User: The target is a DinB family protein from Niabella: MRAIAEQLATIINRYTEKIQHIDAPSLSLKPGKDKWSKKEIPGHLIDSAENNIQRFISVQYEPEPNIAYNQDEWVKAQCYNEWSQEDLLGLWQLSNKQIGSILKNFPEEKKTLTAYMNTELCTIEYIAQDYIRHLLHHLNQIIS

The starting nanobody, numbered sequentially, is: EVQLVESGGGLVQAGGSLRLSCVASGITSGGFDVAWYRQPPGNERDWVATIDPKDPLYADSVKGRFTVSRDNAKNTLYLQMNSLEPEDTATYYCWDFTRRIWGQGTLVTVSS

Folding the sequences together gives this model.
Amino acid sequence: MRAIAEQLATIINRYTEKIQHIDAPSLSLKPGKDKWSKKEIPGHLIDSAENNIQRFISVQYEPEPNIAYNQDEWVKAQCYNEWSQEDLLGLWQLSNKQIGSILKNFPEEKKTLTAYMNTELCTIEYIAQDYIRHLLHHLNQIIS
Amino acid sequence: EVQLVESGGGLVQAGGSLRLSCVASGITSGGFDVAWYRQPPGNERDWVATIDPKDPLYADSVKGRFTVSRDNAKNTLYLQMNSLEPEDTATYYCWDFTRRIWGQGTLVTVSS
């Protein structure tokens, strides 16, 4: 899955630049009661990275892994608004570099293996492509 | 159903330009989750570019030479390819992440 890994590397480089320039007070503001702040959004992306690392690894040795999590409860428990911007961006960057390495080295014959994404059974290649879509969706929320 | 149809491929000399189109038919609601890929002869499919509402992304091998754009009224994604090189020879595909569909592809051949 080298094409997806290259796309991910490009996203990391581009959005690290953009996020570093966002004004610090605006990062902690919640745009509404039930909406994540601009610090909680990259925090969710860290949580997404952690859970997807488990999918990308487990599918290689375990049939149809079902890695699921409650994203709102994870963000709540992590308290990302209390994190420094440096730690938040640093972990987001490194977690996604780890995914990039896993995808770059992913055995091509295994890319059609399936895993659960929520309640739907998908190929791991589709899950990796959907990871890119989800990542871009939330990154655009940060810089909007 | 939604279908993606690529067009605009052909034979071009090195240094030349081509503009590819990806037309989406049957779309009733659209995301911006579309990308260009290419498959060189006998090789794996490579990522080329991803349309993004605010900031399109490009593979390093095409950055500065290729430009994506879209016309939402026509449900059409464009790939403008300039300064073409022989290594750009490939079948070019568009991909819709949400609907999990590929187009049929359009062949681009760059001669030296």

Model: All structures and shifts in binding discussed here are computed, not measured.

User: Say what changing the nanobody's aspartate 55 to leucine does to the interaction.

Model: It is predicted to tighten it. In CDR2, Asp55 forms salt bridges with target Arg14 and Lys18. Leucine gives these up but still rests against those residues and adds target Tyr15, suggesting that this patch rewards nonpolar contact over charge pairing. This mutant becomes the parent.

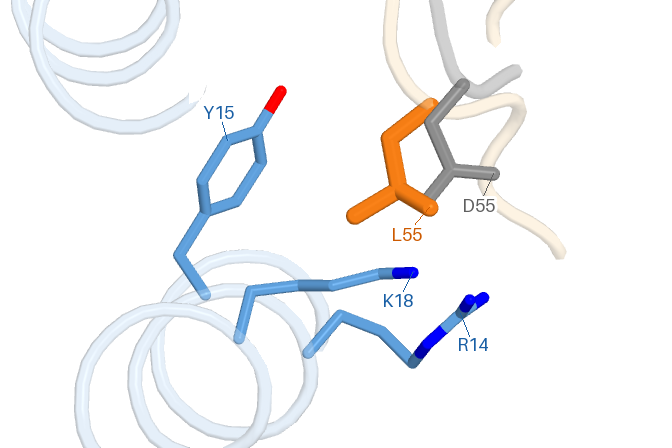
Aspartate 55 to leucine beside target Arg14, Tyr15 and Lys18, with the old side chain gray, the new orange and target residues blue. Here and below, any dashes link polar atoms that lie close in one sampled model; some don't hold up in repeat predictions, and the text doesn't count them.

User: Is binding worse or better with threonine 98 to aspartate?

Model: Worse, by prediction. Thr98 in CDR3 has no lasting target contact, and aspartate only grazes target Arg133, so the contacts don't explain the loss. The parent stays.

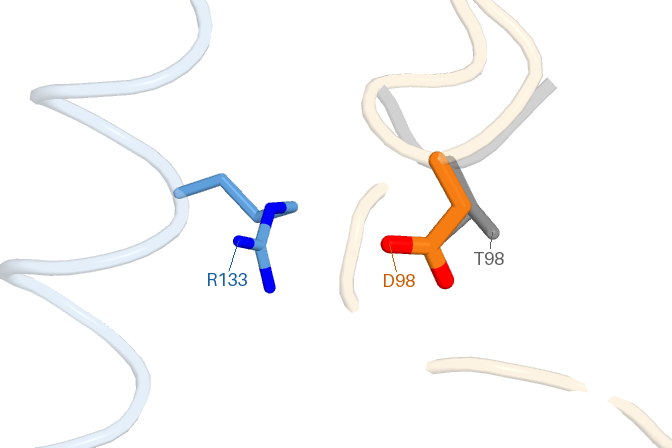
Threonine 98 to aspartate, with target Arg133.

User: If we change leucine 57 to phenylalanine, do we lose affinity?

Model: Yes, predicted affinity falls sharply. Leu57 in CDR2 lies against target Thr10, Ile11 and Arg14, while the mutant cannot be placed reliably. The larger ring may not fit among its present neighbours. We keep the parent.

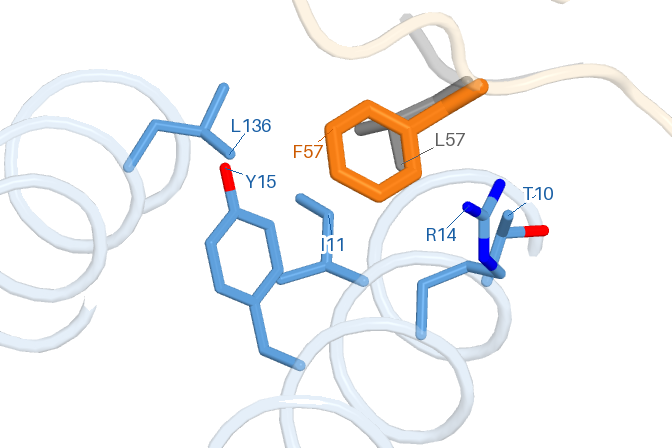
Leucine 57 to phenylalanine, overlaid on the parent's pose, with target Thr10, Ile11, Arg14, Tyr15 and Leu136.

User: I'm worried valine 34 to leucine with leucine 57 to phenylalanine might wreck binding. Should I be?

Model: Yes, binding is predicted to worsen greatly, again without a dependable pose. Val34 in CDR1 has no regular target contact, and enlarging it does not rescue Phe57. Neither change is kept.

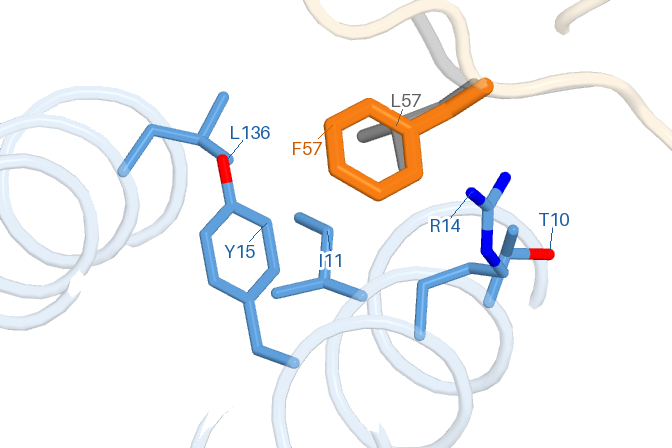
Leucine 57 to phenylalanine, overlaid on the parent's pose, near target Thr10, Ile11, Arg14, Tyr15 and Leu136.

User: Say what aspartate 52 to threonine with leucine 57 to phenylalanine does.

Model: The modelled interaction tightens. In CDR2, Asp52's hydrogen bond to target Asn140 gives way to Thr52 resting on target Leu136. Phe57 retains leucine's contacts and adds target Tyr15 and Leu136. Since Phe57 alone fares badly, the ring seems to need a neutral, less polar neighbour at 52. This is the new parent.

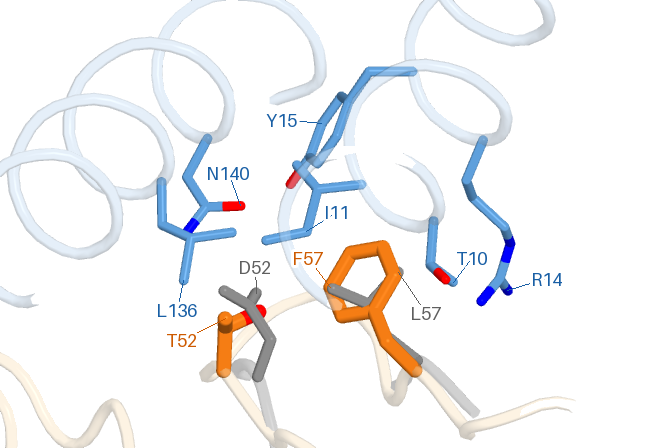
Aspartate 52 to threonine and leucine 57 to phenylalanine, with target Thr10, Ile11, Arg14, Tyr15, Leu136 and Asn140.

User: Is binding worse or better with arginine 100 to tyrosine?

Model: Far worse, as modelled. Arg100 in CDR3 forms salt bridges with target Glu120 and Asp130 and hydrogen bonds to target Tyr126. Tyrosine lies against Tyr126 and hydrogen bonds to target Asp130 and Arg133, but this acidic spot probably needs the positive charge. Arg100 stays.

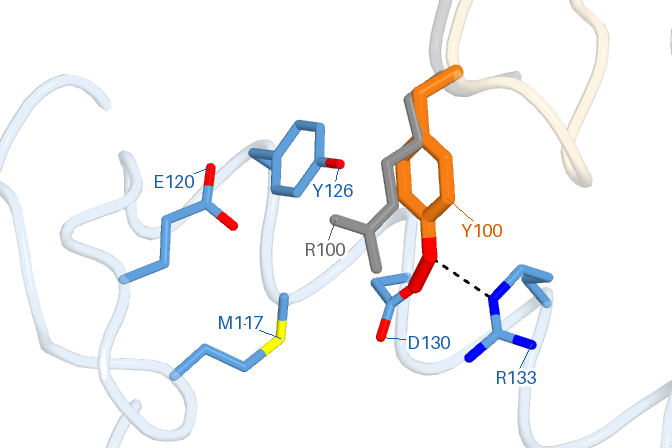
Arginine 100 to tyrosine, with target Glu120, Tyr126, Asp130 and Arg133.

User: If we change proline 53 to leucine and alanine 59 to threonine, do we lose affinity?

Model: Yes, a large loss is predicted. Thr59 turns a faint contact with target Glu6 into a hydrogen bond, while Leu53 loses proline's light touch on target Asn140. Proline may hold CDR2 in shape, though the two effects can't be separated. Both are dropped.

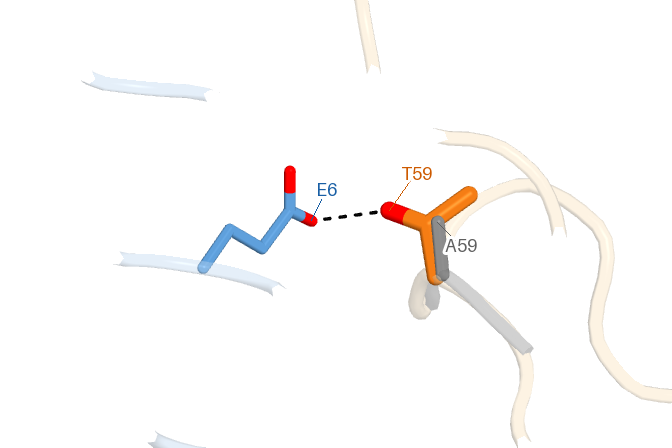
Alanine 59 to threonine, with target Glu6.

User: I'm worried phenylalanine 97 to tyrosine might wreck binding. Should I be?

Model: Yes, predicted binding is much weaker. Phe97 in CDR3 sits against target Ile132 and Arg133. Tyrosine keeps these, adds target Leu136 and hydrogen bonds to target Gln7, while framework Glu44 slips off target Glu108. Burying a hydroxyl may be costly in these surroundings, but the contacts give no clear cause. The parent stands.

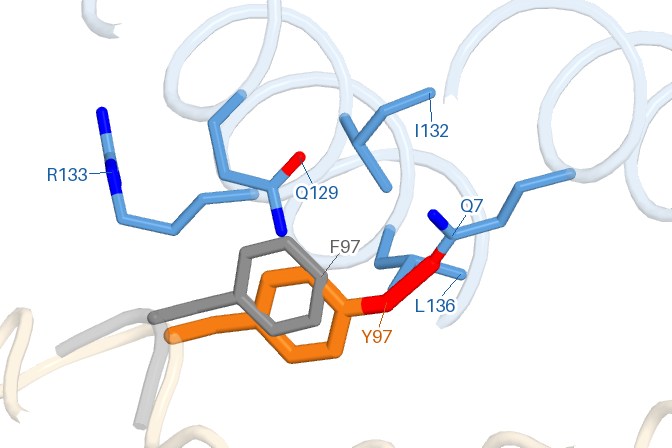
Phenylalanine 97 to tyrosine, with target Gln7, Ile132, Arg133 and Leu136.

User: Say what leucine 55 to arginine with phenylalanine 97 to proline does.

Model: The computed interaction loosens drastically, leaving no trustworthy pose. Arginine would put positive charge beside target Arg14 and Lys18, and proline removes the ring covering target Ile132 and Arg133. Either could be responsible, and neither is kept.

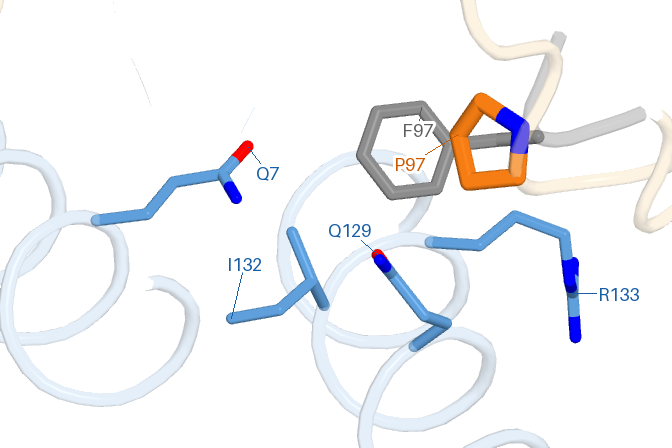
Phenylalanine 97 to proline, overlaid on the parent's pose, with target Gln7, Gln129, Ile132 and Arg133.

User: Is binding worse or better with proline 56 to aspartate and alanine 59 to asparagine?

Model: Better, in the prediction. Asp56 in CDR2 preserves proline's backbone hydrogen bond to target Arg14, and its charge may suit that basic neighbour. Asn59 hydrogen bonds to target Glu6, which alanine only brushes. Leu55 loses contact with Arg14, and Arg100 its hydrogen bond to target Tyr126. Neither change can take sole credit, and both enter the parent.

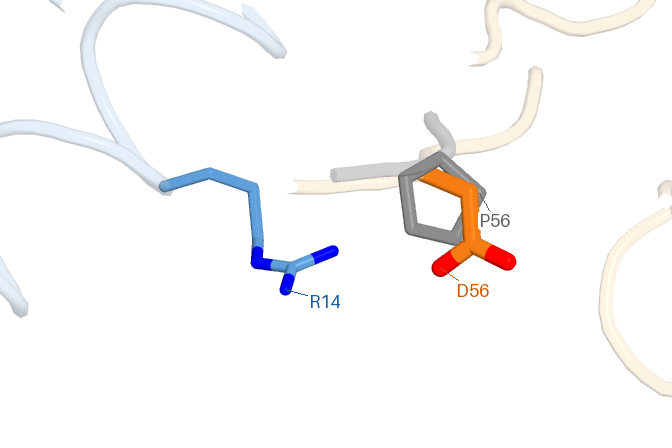
Proline 56 to aspartate, with target Arg14.

User: If we change threonine 52 to aspartate and threonine 98 to aspartate, do we lose affinity?

Model: Yes, predicted affinity collapses, and the pose is uncertain. Thr98 has no stable target contact to lose, but Thr52 rests on target Leu136, and replacing it restores the unfavorable pairing of Asp52 with Phe57. Asp98 may also contribute. The parent stays.

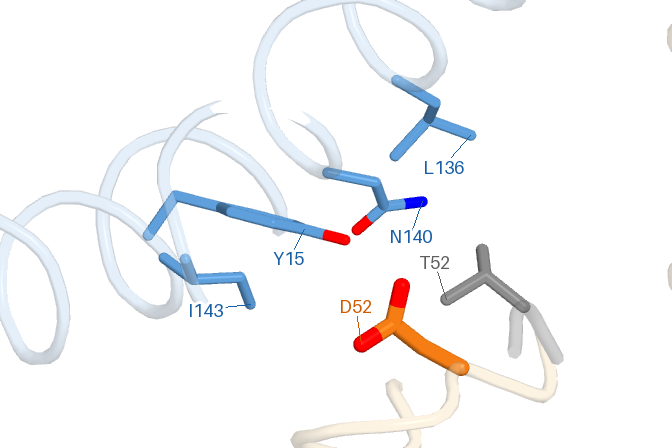
Threonine 52 to aspartate, overlaid on the parent's pose, with target Tyr15, Leu136, Asn140 and Ile143.

User: I'm worried alanine 35 to glutamine with phenylalanine 97 to tyrosine might wreck binding. Should I be?

Model: No, predicted binding hardly moves. Gln35 in CDR1 hydrogen bonds to target Gln7, which alanine only skims, but framework Tyr37 loses its bonds to target Gln7 and Gln129. Tyr97 holds target Arg133 and Leu136 but leaves Ile132. Tyrosine's cost evidently depends on context, perhaps Gln35 or the newer parent. Neither change is adopted.

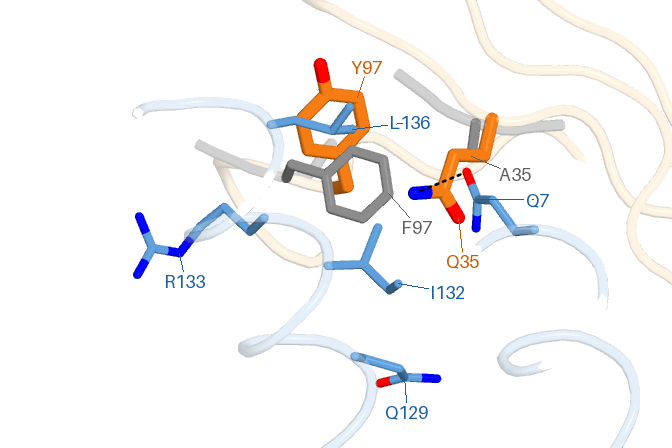
Alanine 35 to glutamine and phenylalanine 97 to tyrosine, with target Gln7, Ile132, Arg133 and Leu136.

User: Say what tyrosine 58 to glycine with phenylalanine 97 to leucine does.

Model: Nothing notable; the modelled interaction holds. CDR2 position 58 just grazes target Thr10 either way. Leu97 meets target Ile132, Arg133 and Leu136 more lightly than phenylalanine, while Arg100 gains contact with target Tyr126 and Asp130, possibly compensating. The parent is unchanged.

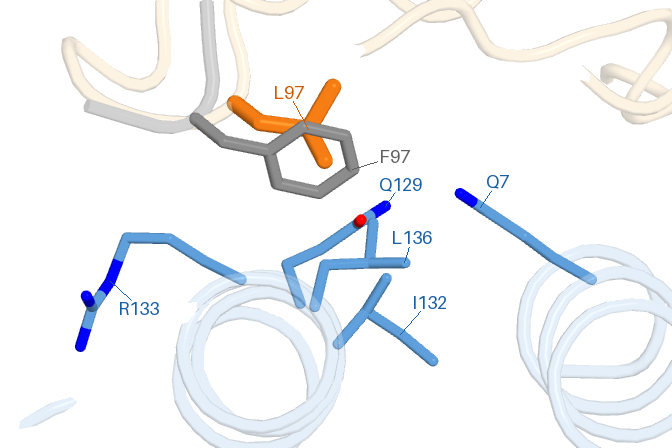
Phenylalanine 97 to leucine, with target Gln7, Ile132, Arg133 and Leu136.

User: Is binding worse or better with threonine 52 to aspartate and leucine 55 to phenylalanine?

Model: It is predicted to be much worse. Phe55 keeps leucine's contacts with target Tyr15, Lys18 and Ile143 and adds Arg14. Asp52 trades packing on target Leu136 for hydrogen bonds to target Tyr15 and Asn140. A carboxylate beside Phe57 is again the suspect, though Phe55 isn't tested alone. Both are discarded.

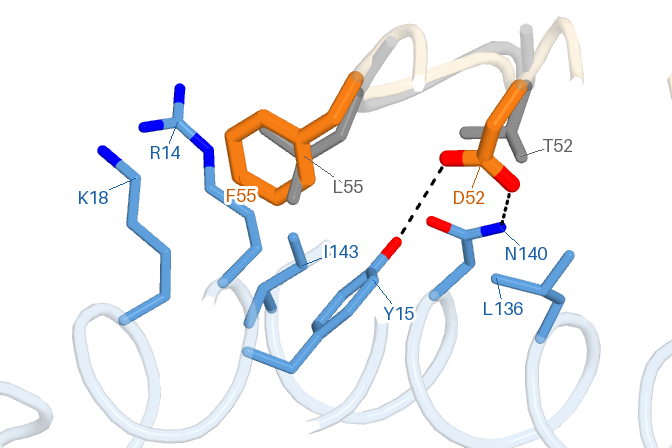
Threonine 52 to aspartate and leucine 55 to phenylalanine, with target Arg14, Tyr15, Lys18, Leu136, Asn140 and Ile143.

User: If we change alanine 35 to leucine and tyrosine 58 to asparagine, do we lose affinity?

Model: Yes, computed affinity drops steeply, and no convincing pose emerges. Ala35 and Tyr58 only brush target Gln7 and Thr10, respectively. Branched leucine may fit poorly beside polar Gln7, but Asn58 can't be excluded. We keep the parent.

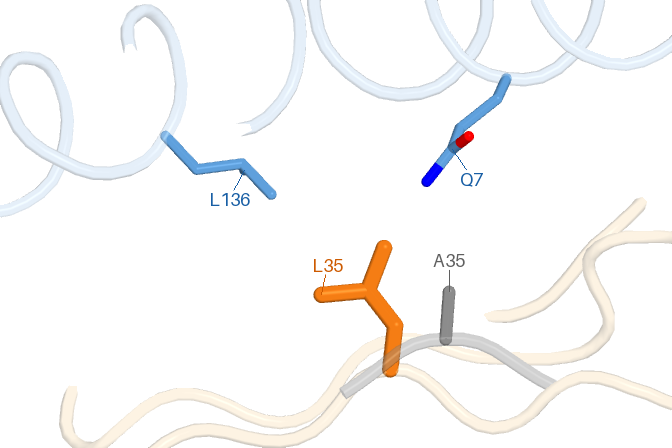
Alanine 35 to leucine, with target Gln7 and Leu136.

User: I'm worried glycine 31 to aspartate with threonine 52 to serine might wreck binding. Should I be?

Model: No, the prediction leaves binding about level. CDR1 position 31 makes no sustained target contact either way. Ser52 gives up packing on target Leu136 and lightly touches target Tyr15 and Asn140, so being small and neutral may matter more than threonine's methyl group. The parent stays.

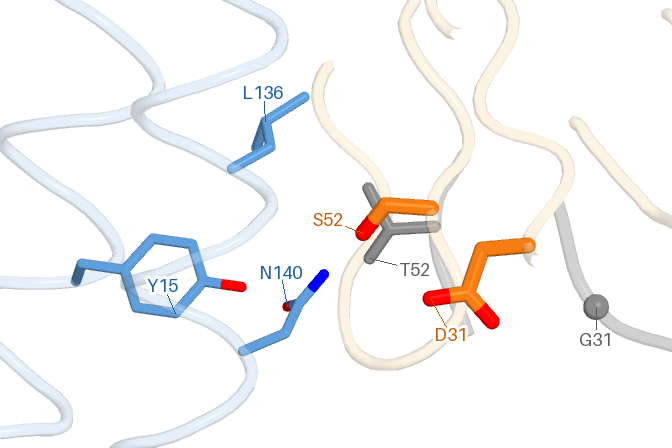
Glycine 31 to aspartate and threonine 52 to serine, with target Tyr15, Leu136 and Asn140.

User: Say what alanine 35 to valine with leucine 55 to isoleucine does.

Model: It is expected to loosen the interaction. Ile55 matches leucine's contacts with target Tyr15, Lys18 and Ile143. Val35, like alanine, scarcely reaches target Gln7, yet Tyr37 loses its hydrogen bonds to target Gln7 and Gln129. Valine may disturb Tyr37 without supplying a substitute bond as glutamine does, though Ile55 could share the blame. Neither is kept.

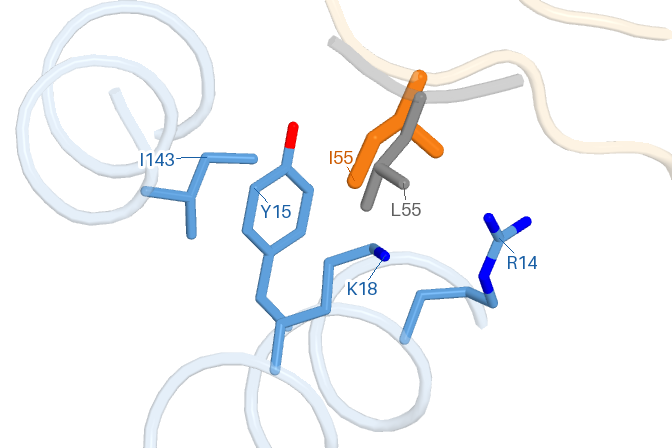
Leucine 55 to isoleucine, with target Arg14, Tyr15, Lys18 and Ile143.

User: Is binding worse or better with aspartate 33 to isoleucine and threonine 98 to aspartate?

Model: Better, as computed. Asp33 in CDR1 has no consistent target contact, whereas Ile33 settles against hydrophobic target Leu136. Phe97 also gains target Gln129, and Arg100 regains its hydrogen bond to target Tyr126. Position 98 still makes no lasting contact, and Asp98 alone hurts an earlier parent, so Ile33 is the likelier contributor, though it isn't isolated. Both are carried forward.

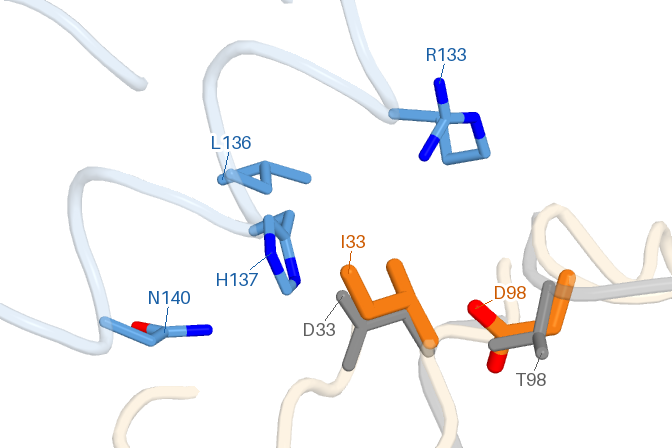
Aspartate 33 to isoleucine and threonine 98 to aspartate, with target Arg133, Leu136, His137 and Asn140.

User: Which design is best overall?

Model: That last mutant, predicted to bind far better than the start. It carries Ile33, Thr52, Leu55, Asp56, Phe57, Asn59 and Asp98: EVQLVESGGGLVQAGGSLRLSCVASGITSGGFIVAWYRQPPGNERDWVATITPKLDFYNDSVKGRFTVSRDNAKNTLYLQMNSLEPEDTATYYCWDFDRRIWGQGTLVTVSS

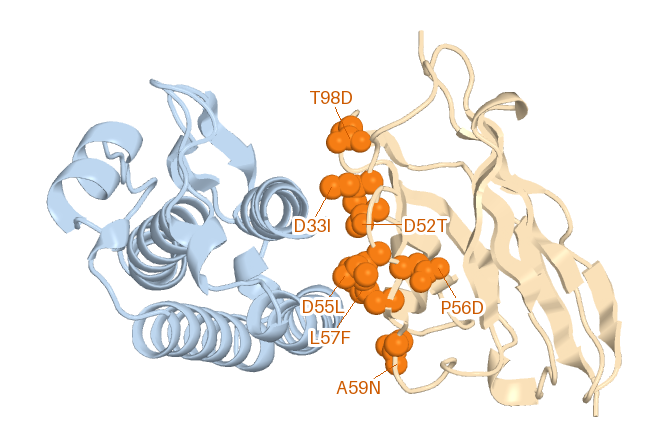
The final complex, with the target pale blue, the nanobody pale orange and the changed side chains as orange spheres.

User: What does this target want from a binder?

Model: The predictions favor nonpolar cover over a largely helical face. Binder Ile33, Thr52 and Phe57 gather on target Leu136, with Phe57 also covering target Thr10 and Ile11. Binder Leu55 suits target Tyr15, Lys18 and Ile143, and Phe97 lies over target Gln129, Ile132 and Arg133. Framework Trp47, never varied, covers target Ala3, Glu6, Gln7 and Thr10.

Around these, they favor polar partners on the binder: positive Arg100 for target Asp130, Tyr37 and Thr50 for target Gln7, Asn59 for target Glu6, and the backbone at 56 for target Arg14.

They disfavor aspartate at binder position 52 alongside Phe57, where neutral threonine or serine serves, and tyrosine at 97 or 100 as a lone change. With less certainty, since these come in pairs, they argue against replacing Pro53, arginine at 55, proline at 97 and branched nonpolar side chains at 35.